Mutating a nanobody against a KTSC domain protein

A site that combines an exposed strand edge, greasy side chains and a partly charged helix poses a mixed chemical problem. A binder must pair with backbone, cover hydrophobic surface and compensate any polar groups it takes out of water. The target here was such a site on a KTSC domain protein from Bacillota, and the binder was a nanobody. No binding was measured: every structure and outcome below came from computational prediction.

Target sequence: MSWIIASSTTVARFRYHLETQILEIEFKSGTVYRYFDVPSIVYKNFVNQVDSGGSAGQYFNAHIRGCFRYARV

Starting nanobody: QVQLVESGGGSVQPGESLRLSCQASGRTFPKYSIAWYRQAPGKQRELVARIFRNGAMEYGDSAWGRFTISRDNTRNTVYLQMTSLNVEDTAVYYCNGNPNNDFFYESEDDYWGRGTQVTVSS

Here is the predicted structure of the unmutated complex.
């Protein structure tokens, strides 16, 4: 398990636990959320967005926000 | 063809620091993400850190808060700065290049160095 440090104005870092399908996102505000039942393909595309120089915040808003149950950590 | 050569390993005491270097022949670092993996005796190989093509970074649990990955494009070299070393960090450290950008699984197309030994003992 590993943290990815995002170069983004909104997302600071994120990590994914494959076995439990939990995506954990820390925002630049310092707030951390756990998103539940996140398919591994959603996480893989999130990583590919970051690797290609795309915005982590834009990916979050388009594909994660409002799509999965979550809890504030 | 890419050859990855690790250096900077050695023996140190707990609490000390080391800097590992991974240099690529053929000037291909900008095309690949570069990662450091390690393998201790009797353990599975694990991700330590990765630097993505655009400069974003990933850190494994074993490295978090203690290790820093960086890239020097003028020297085609990726560094792993290790601080606060402890006995559990004893392992062979391998440099890895991932041309297929498949970050879940190792690929047959990955490039691996031969490894550099890091030993932490009092």

Numbering runs sequentially along each chain, without an antibody scheme. Target residues are always labelled as such, and all others belong to the binder.

At the start, CDR2 residues M57 and Y59 paired through their backbones with target I5 and W3, while F52 lay against target I4, V47 and D51. In CDR3, F103 and F104 met the target helix. Each trial mutated the baseline, meaning the best design up to that point, and was compared with it.

Trial 1. With A56L, binding was expected to increase relative to the baseline. This CDR2 alanine had only grazed target I5 and V50, whereas leucine settled against target I4, V50 and D51, probably filling hydrophobic space that a methyl group left open. The backbones of N54, G55 and L56 now hydrogen-bonded to target D51, and F104 reached target L18. In exchange, R53 lost its salt bridge and backbone bond to target D51, and N54 its bond to target V50. A56L was carried forward.

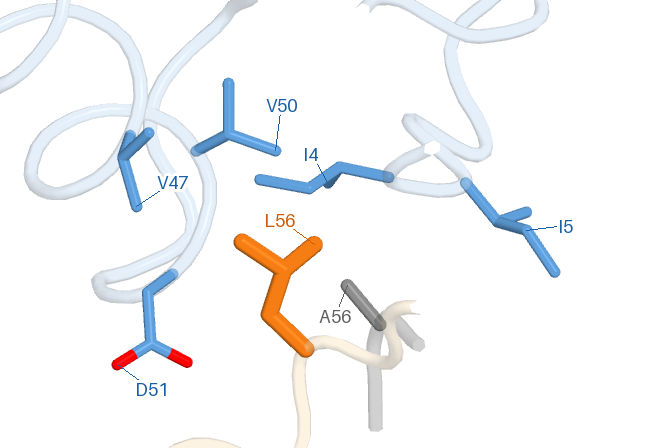
A56L beside target I4, V50 and D51, with the old side chain gray, the new one orange and target residues blue, as in all close-ups. The close-ups each come from a single predicted structure, whose polar contacts are dashed; the discussion ignores those that don't recur across predictions.

Trial 2. Per the model, R53T+F103Y probably lowered affinity sharply. R53 in CDR2 had been only brushing target D51, and F103 in CDR3 had rested on target K44 and V47. Removing a positive charge near an aspartate or adding a hydroxyl at a greasy contact could each be costly, but the variant could not be placed reliably, leaving the cause unknown.

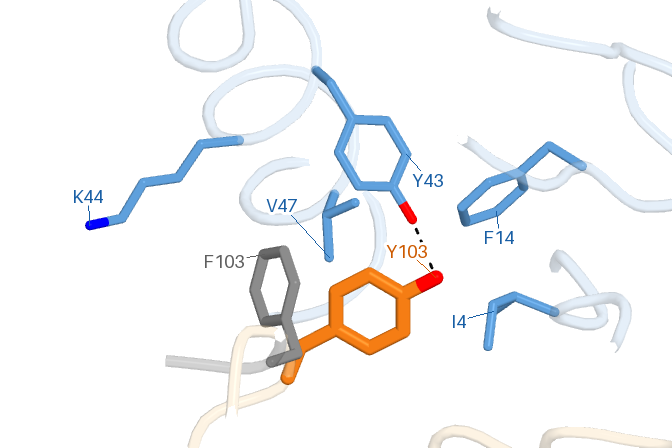
F103Y with target Y43, K44 and V47.

Trial 3. L56Y was a probable impairment, and a large one. Leucine had fitted among target I4, V50 and D51, while the tyrosine variant found no dependable binding position. A long, rigid ring may have been too much for that space, so leucine stayed.

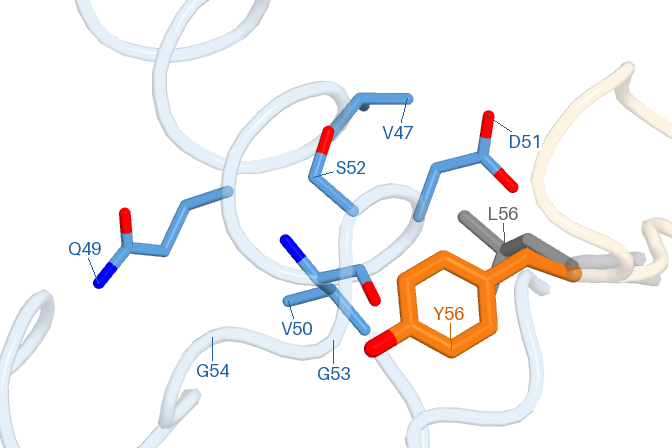
L56Y overlaid on the baseline pose, near target V47, V50 and D51.

Trial 4. For N54V, the predicted call was greatly reduced binding. This CDR2 asparagine had touched target D51 and bonded to it through the backbone. The variant's placement was uncertain, but valine branches close to the main chain and may have resisted the turn that this bond required.

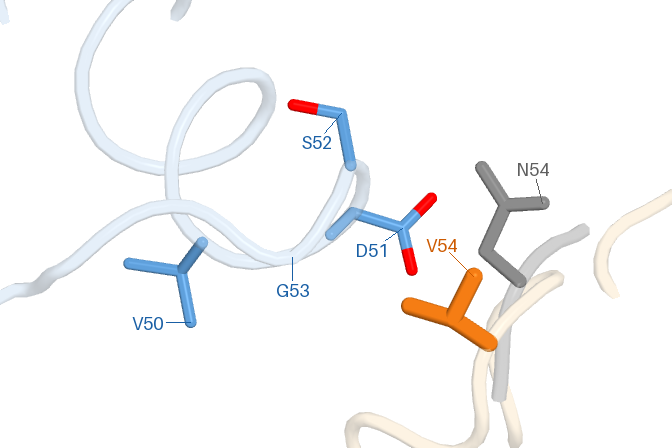
N54V near target V50, D51 and S52.

Trial 5. Introducing L56T+E58F gave much looser predicted binding, with no trustworthy arrangement of the complex. Threonine offered less hydrophobic surface than leucine had presented to target I4 and V50. Phenylalanine could not reproduce the hydrogen bond from E58, in CDR2, to target S2. Either loss might have been responsible.

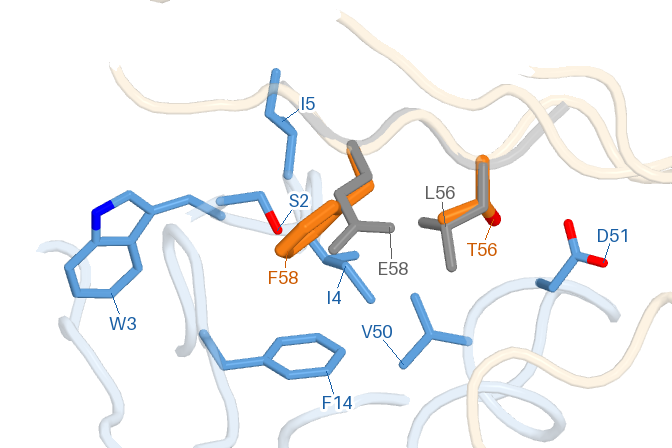
L56T+E58F overlaid on the baseline pose, with target S2, W3, I4, V50 and D51.

Trial 6. When F103M+Y105I was introduced, the modelled complex was far weaker. In CDR3, F103 had covered target K44 and V47, and Y105 had leaned on target L18. Both replacements were hydrophobic but lacked a flat ring, so shape may have mattered. With no credible docking to inspect, neither could be singled out.

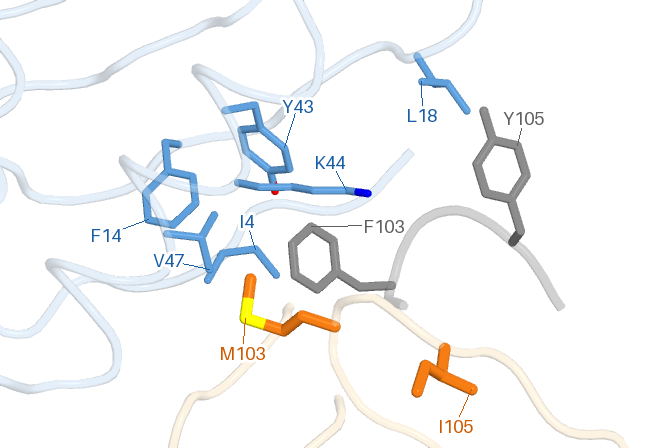
F103M+Y105I with target L18, K44 and V47.

Trial 7. With E58Q+F103E, binding was expected to rise above the baseline. Q58 kept the hydrogen bond to target S2 and contact with target I4, while shedding the charge. E103 left the phenylalanine's site on target K44 and V47 to touch and hydrogen-bond with target Y43, whose hydroxyl is a natural partner for a carboxylate. N101 gained a bond to target D51, although D61 released target M1 and F104 left target S40. Both mutations were carried forward and shared the credit.

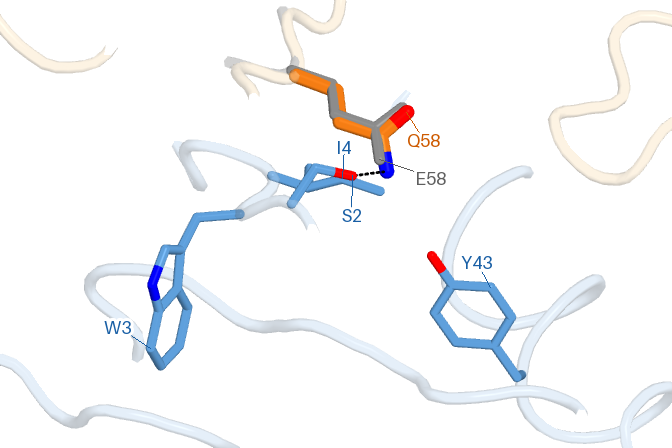
E58Q with target S2, W3, I4 and Y43.

Trial 8. Per the model, N54H probably boosted affinity. Histidine touched target D51 and made a backbone hydrogen bond to it, just as asparagine had, so the contacts did not explain the gain. Both residues are polar and, unlike valine, tolerate tight turns well, which may suit this position. N54H joined the baseline.

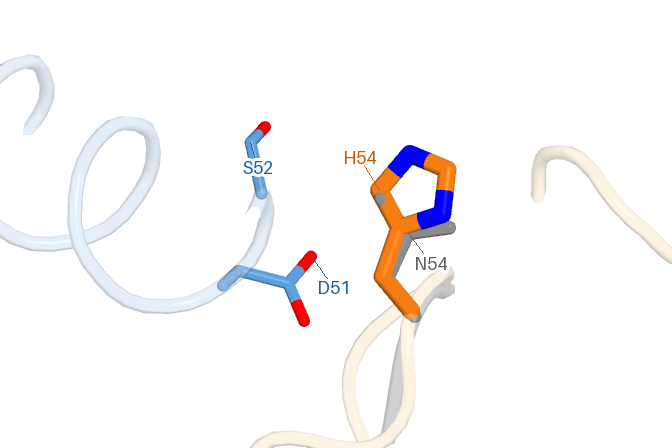
N54H beside target D51 and S52.

Trial 9. Q58R was a probable severe impairment. Glutamine had bonded to target S2 and lain along target W3 and I4, but the arginine variant could not be docked with any certainty. Since glutamate and glutamine had both fitted, the extra length or positive charge was a plausible cause.

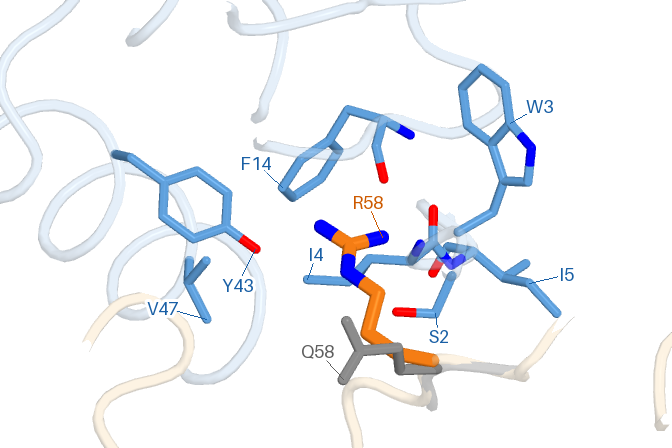
Q58R overlaid on the baseline pose, with target S2, W3 and I4.

Trial 10. For F52T+L56N, the prediction was a steep fall in binding. F52 and L56 had together covered target I4, V47, V50 and D51. Smaller, polar replacements would presumably leave that largely greasy patch poorly filled, though the variant gave no reliable structure in which to check.

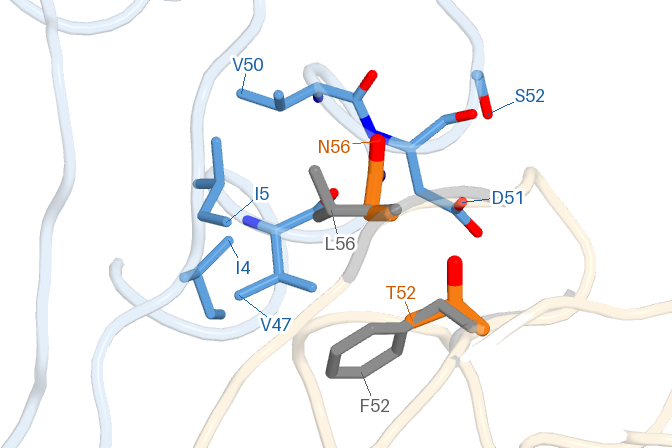
F52T+L56N overlaid on the baseline pose, with target I4, V47, V50 and D51.

Trial 11. Introducing G55F+F104G led to much looser computed binding. In CDR2, F55 kept glycine's backbone bond to target D51 and added contact with target D51 and G53. In CDR3, G104 gave up everything the ring had touched on target Y16, L18 and Y43. Y105 moved onto target L18, while W64 left target W3 and F52 left target D51. The vacated hydrophobic patch was a likely cost, but replacing a loop glycine may also have caused strain.

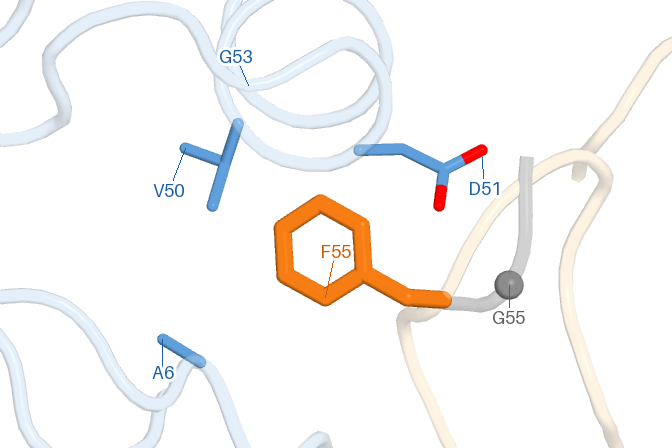
G55F near target V50, D51 and G53.

Trial 12. When Y59M was introduced, the predicted complex was about as stable as before. Methionine preserved the backbone pairing with target W3 and the contact with target I5, and framework residue D61 touched target M1. An aromatic ring seemed unnecessary at this CDR2 position, but without a gain the baseline kept tyrosine.

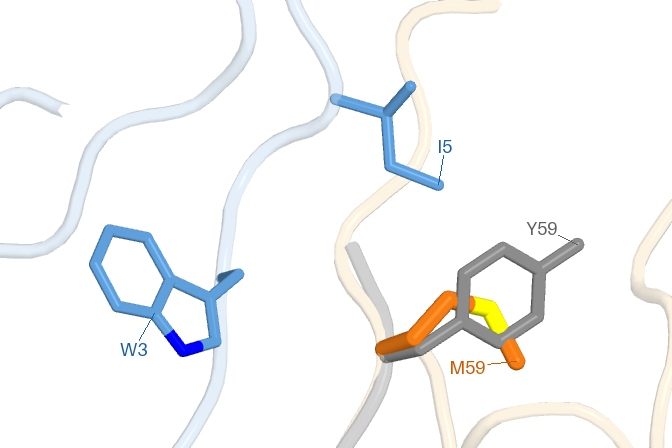
Y59M with target W3 and I5.

Trial 13. With D102E, binding was expected to stay level. Both acids formed a salt bridge from CDR3 to target K44. The longer glutamate also lay against that lysine, and H54 touched target S52, to no evident benefit. A flexible lysine can probably reach either carboxylate. D102 was retained.

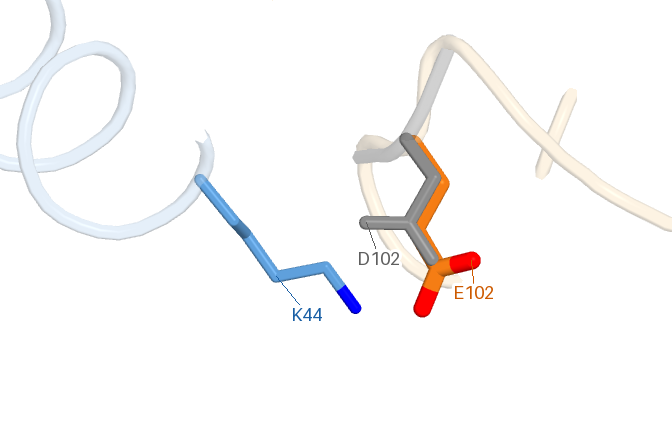
D102E with target K44.

Trial 14. Per the model, M57L probably left affinity about unchanged. Either residue paired with target I5 through the backbone alone, which plausibly made the side chain unimportant to the interface. D61 picked up contact with target M1, but the mutation was not adopted here.

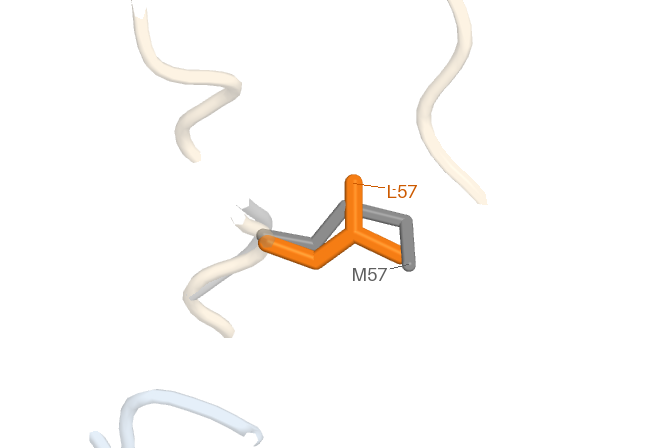
M57L, with no target residue close enough to be drawn.

Trial 15. L56Y, now on the updated baseline, was a probable major impairment. Leucine still sat against target I4, V50 and D51, and tyrosine again left the binding mode unresolved. The mutations adopted since trial 3 had apparently made no room for the ring.

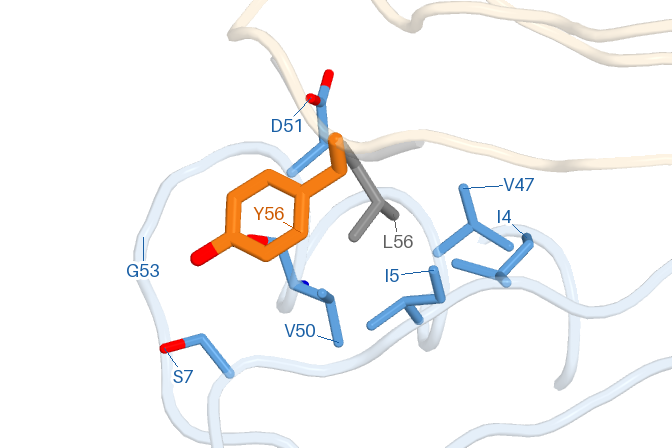
L56Y with target I4, V47, V50 and D51.

Trial 16. For F52M+L56P, the predicted call was heavily reduced binding. M52 reached the same target residues as phenylalanine, I4, V47 and D51, whereas P56 touched only target V50. Proline has no backbone NH to donate, and the bonds from positions 55 and 56 to target D51 both vanished. A salt bridge from R53 and a bond from H54 to that aspartate did not compensate. The contacts pointed toward proline, although it was not tested alone.

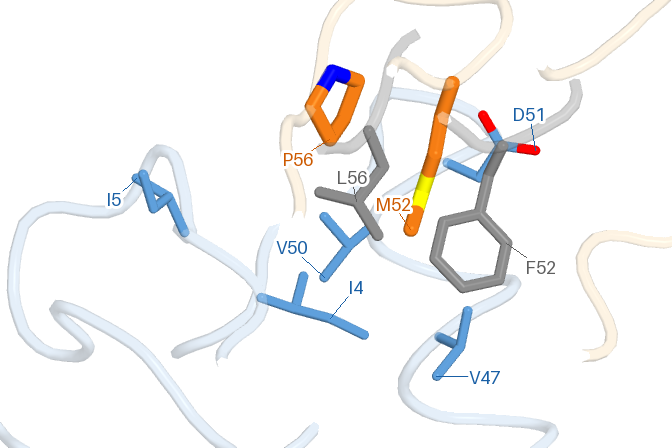
F52M+L56P with target I4, V47, V50 and D51.

Trial 17. Introducing M57L+N98R gave tighter predicted binding. L57 kept the backbone pairing with target I5, and position 98 in CDR3 made no lasting target contact as either asparagine or arginine. Elsewhere, H54 gained a further hydrogen bond to target D51, and N101 gained one to target N48. Because M57L alone had been neutral, the gain seemed to require N98R, perhaps through an indirect effect on loop shape. Both mutations were carried forward.

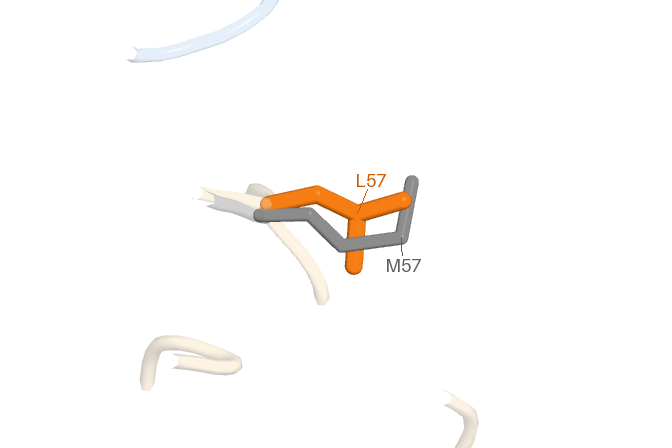
M57L, shown without target residues because none lies close enough.

Trial 18. When L56A+Y59N was introduced, the modelled complex was much weaker. A56 still bonded to target D51 but no longer reached target I4 or V50. N59 still paired with target W3 but lost target I5, and D61 lost its backbone bond to target M1. Backbone pairing apparently could not make up for the missing hydrophobic cover, consistent with trials 1 and 12.

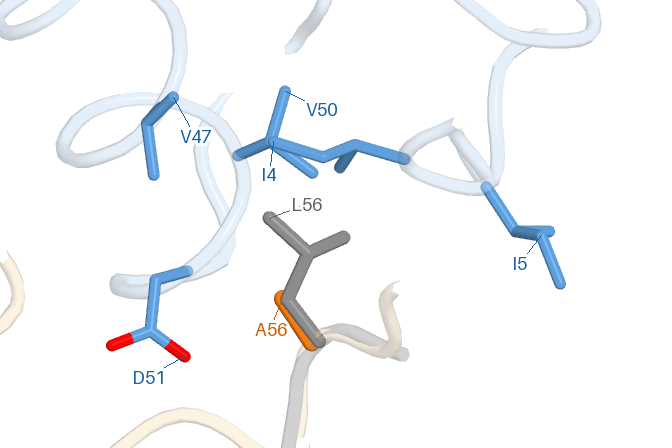
L56A with target I4, V50 and D51.

Trial 19. With H54S+N101G, binding was expected to drop far below the baseline. S54 kept histidine's bonds to target D51 and added one to its backbone, but G101 lost the bonds from CDR3 to target N48 and D51. The backbones of R53, G55 and L56 also let go of target D51. The network around this aspartate seemed to have unravelled, though either mutation could have started it.

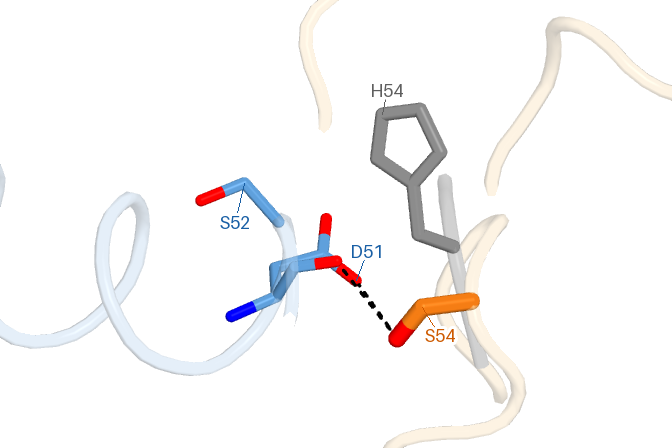
H54S beside target D51 and S52.

The best design overall was that of trial 17, carrying N54H+A56L+M57L+E58Q+N98R+F103E. It was predicted to bind far better than the starting nanobody, with a confidently modelled interface.

Final nanobody: QVQLVESGGGSVQPGESLRLSCQASGRTFPKYSIAWYRQAPGKQRELVARIFRHGLLQYGDSAWGRFTISRDNTRNTVYLQMTSLNVEDTAVYYCNGRPNNDEFYESEDDYWGRGTQVTVSS

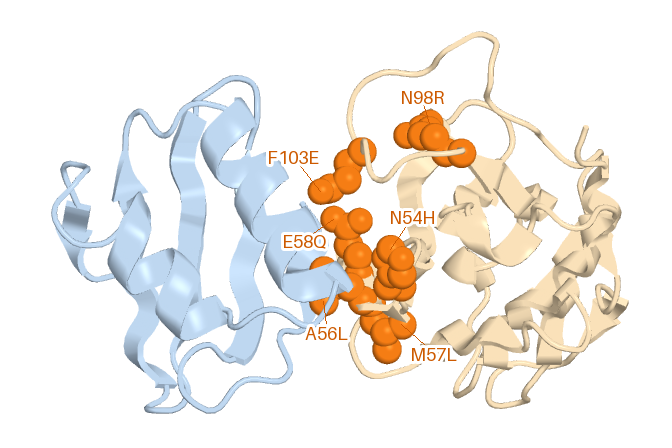
The final complex, with the target pale blue, the binder pale orange and side chains that differ from the start as orange spheres.

The predictions favored a binder whose CDR2 covered the hydrophobic patch of target I4, V47 and V50 while surrounding target D51 with hydrogen bonds. Leucine at position 56, alongside F52, was the clearest preference: alanine did less well, tyrosine far less well, and every pair containing threonine, asparagine or proline there fared badly. The backbone of residues 53 to 56 held target D51, helped by H54 and N101. At position 54, histidine was preferred to asparagine, and valine was one to avoid.

Along the target strand, the models favored backbone pairing from positions 57 and 59, with methionine or leucine at 57 and a sizeable side chain, tyrosine or methionine, at 59 to cover target I5. Position 58 suited a mid-length polar partner for target S2, such as glutamine, and did not tolerate arginine. Framework residues D61 and W64 extended the contact to target M1, W3 and R13, but were never varied.

In CDR3, the favored arrangement had either acid at 102 facing target K44, E103 bonded to target Y43, F104 over target Y16, L18 and Y43, and R98 away from direct contact. Support for the last three came only from paired mutations. Overall, the predictions argued against stripping hydrophobic cover, crowding position 56 or disturbing the loop around target D51.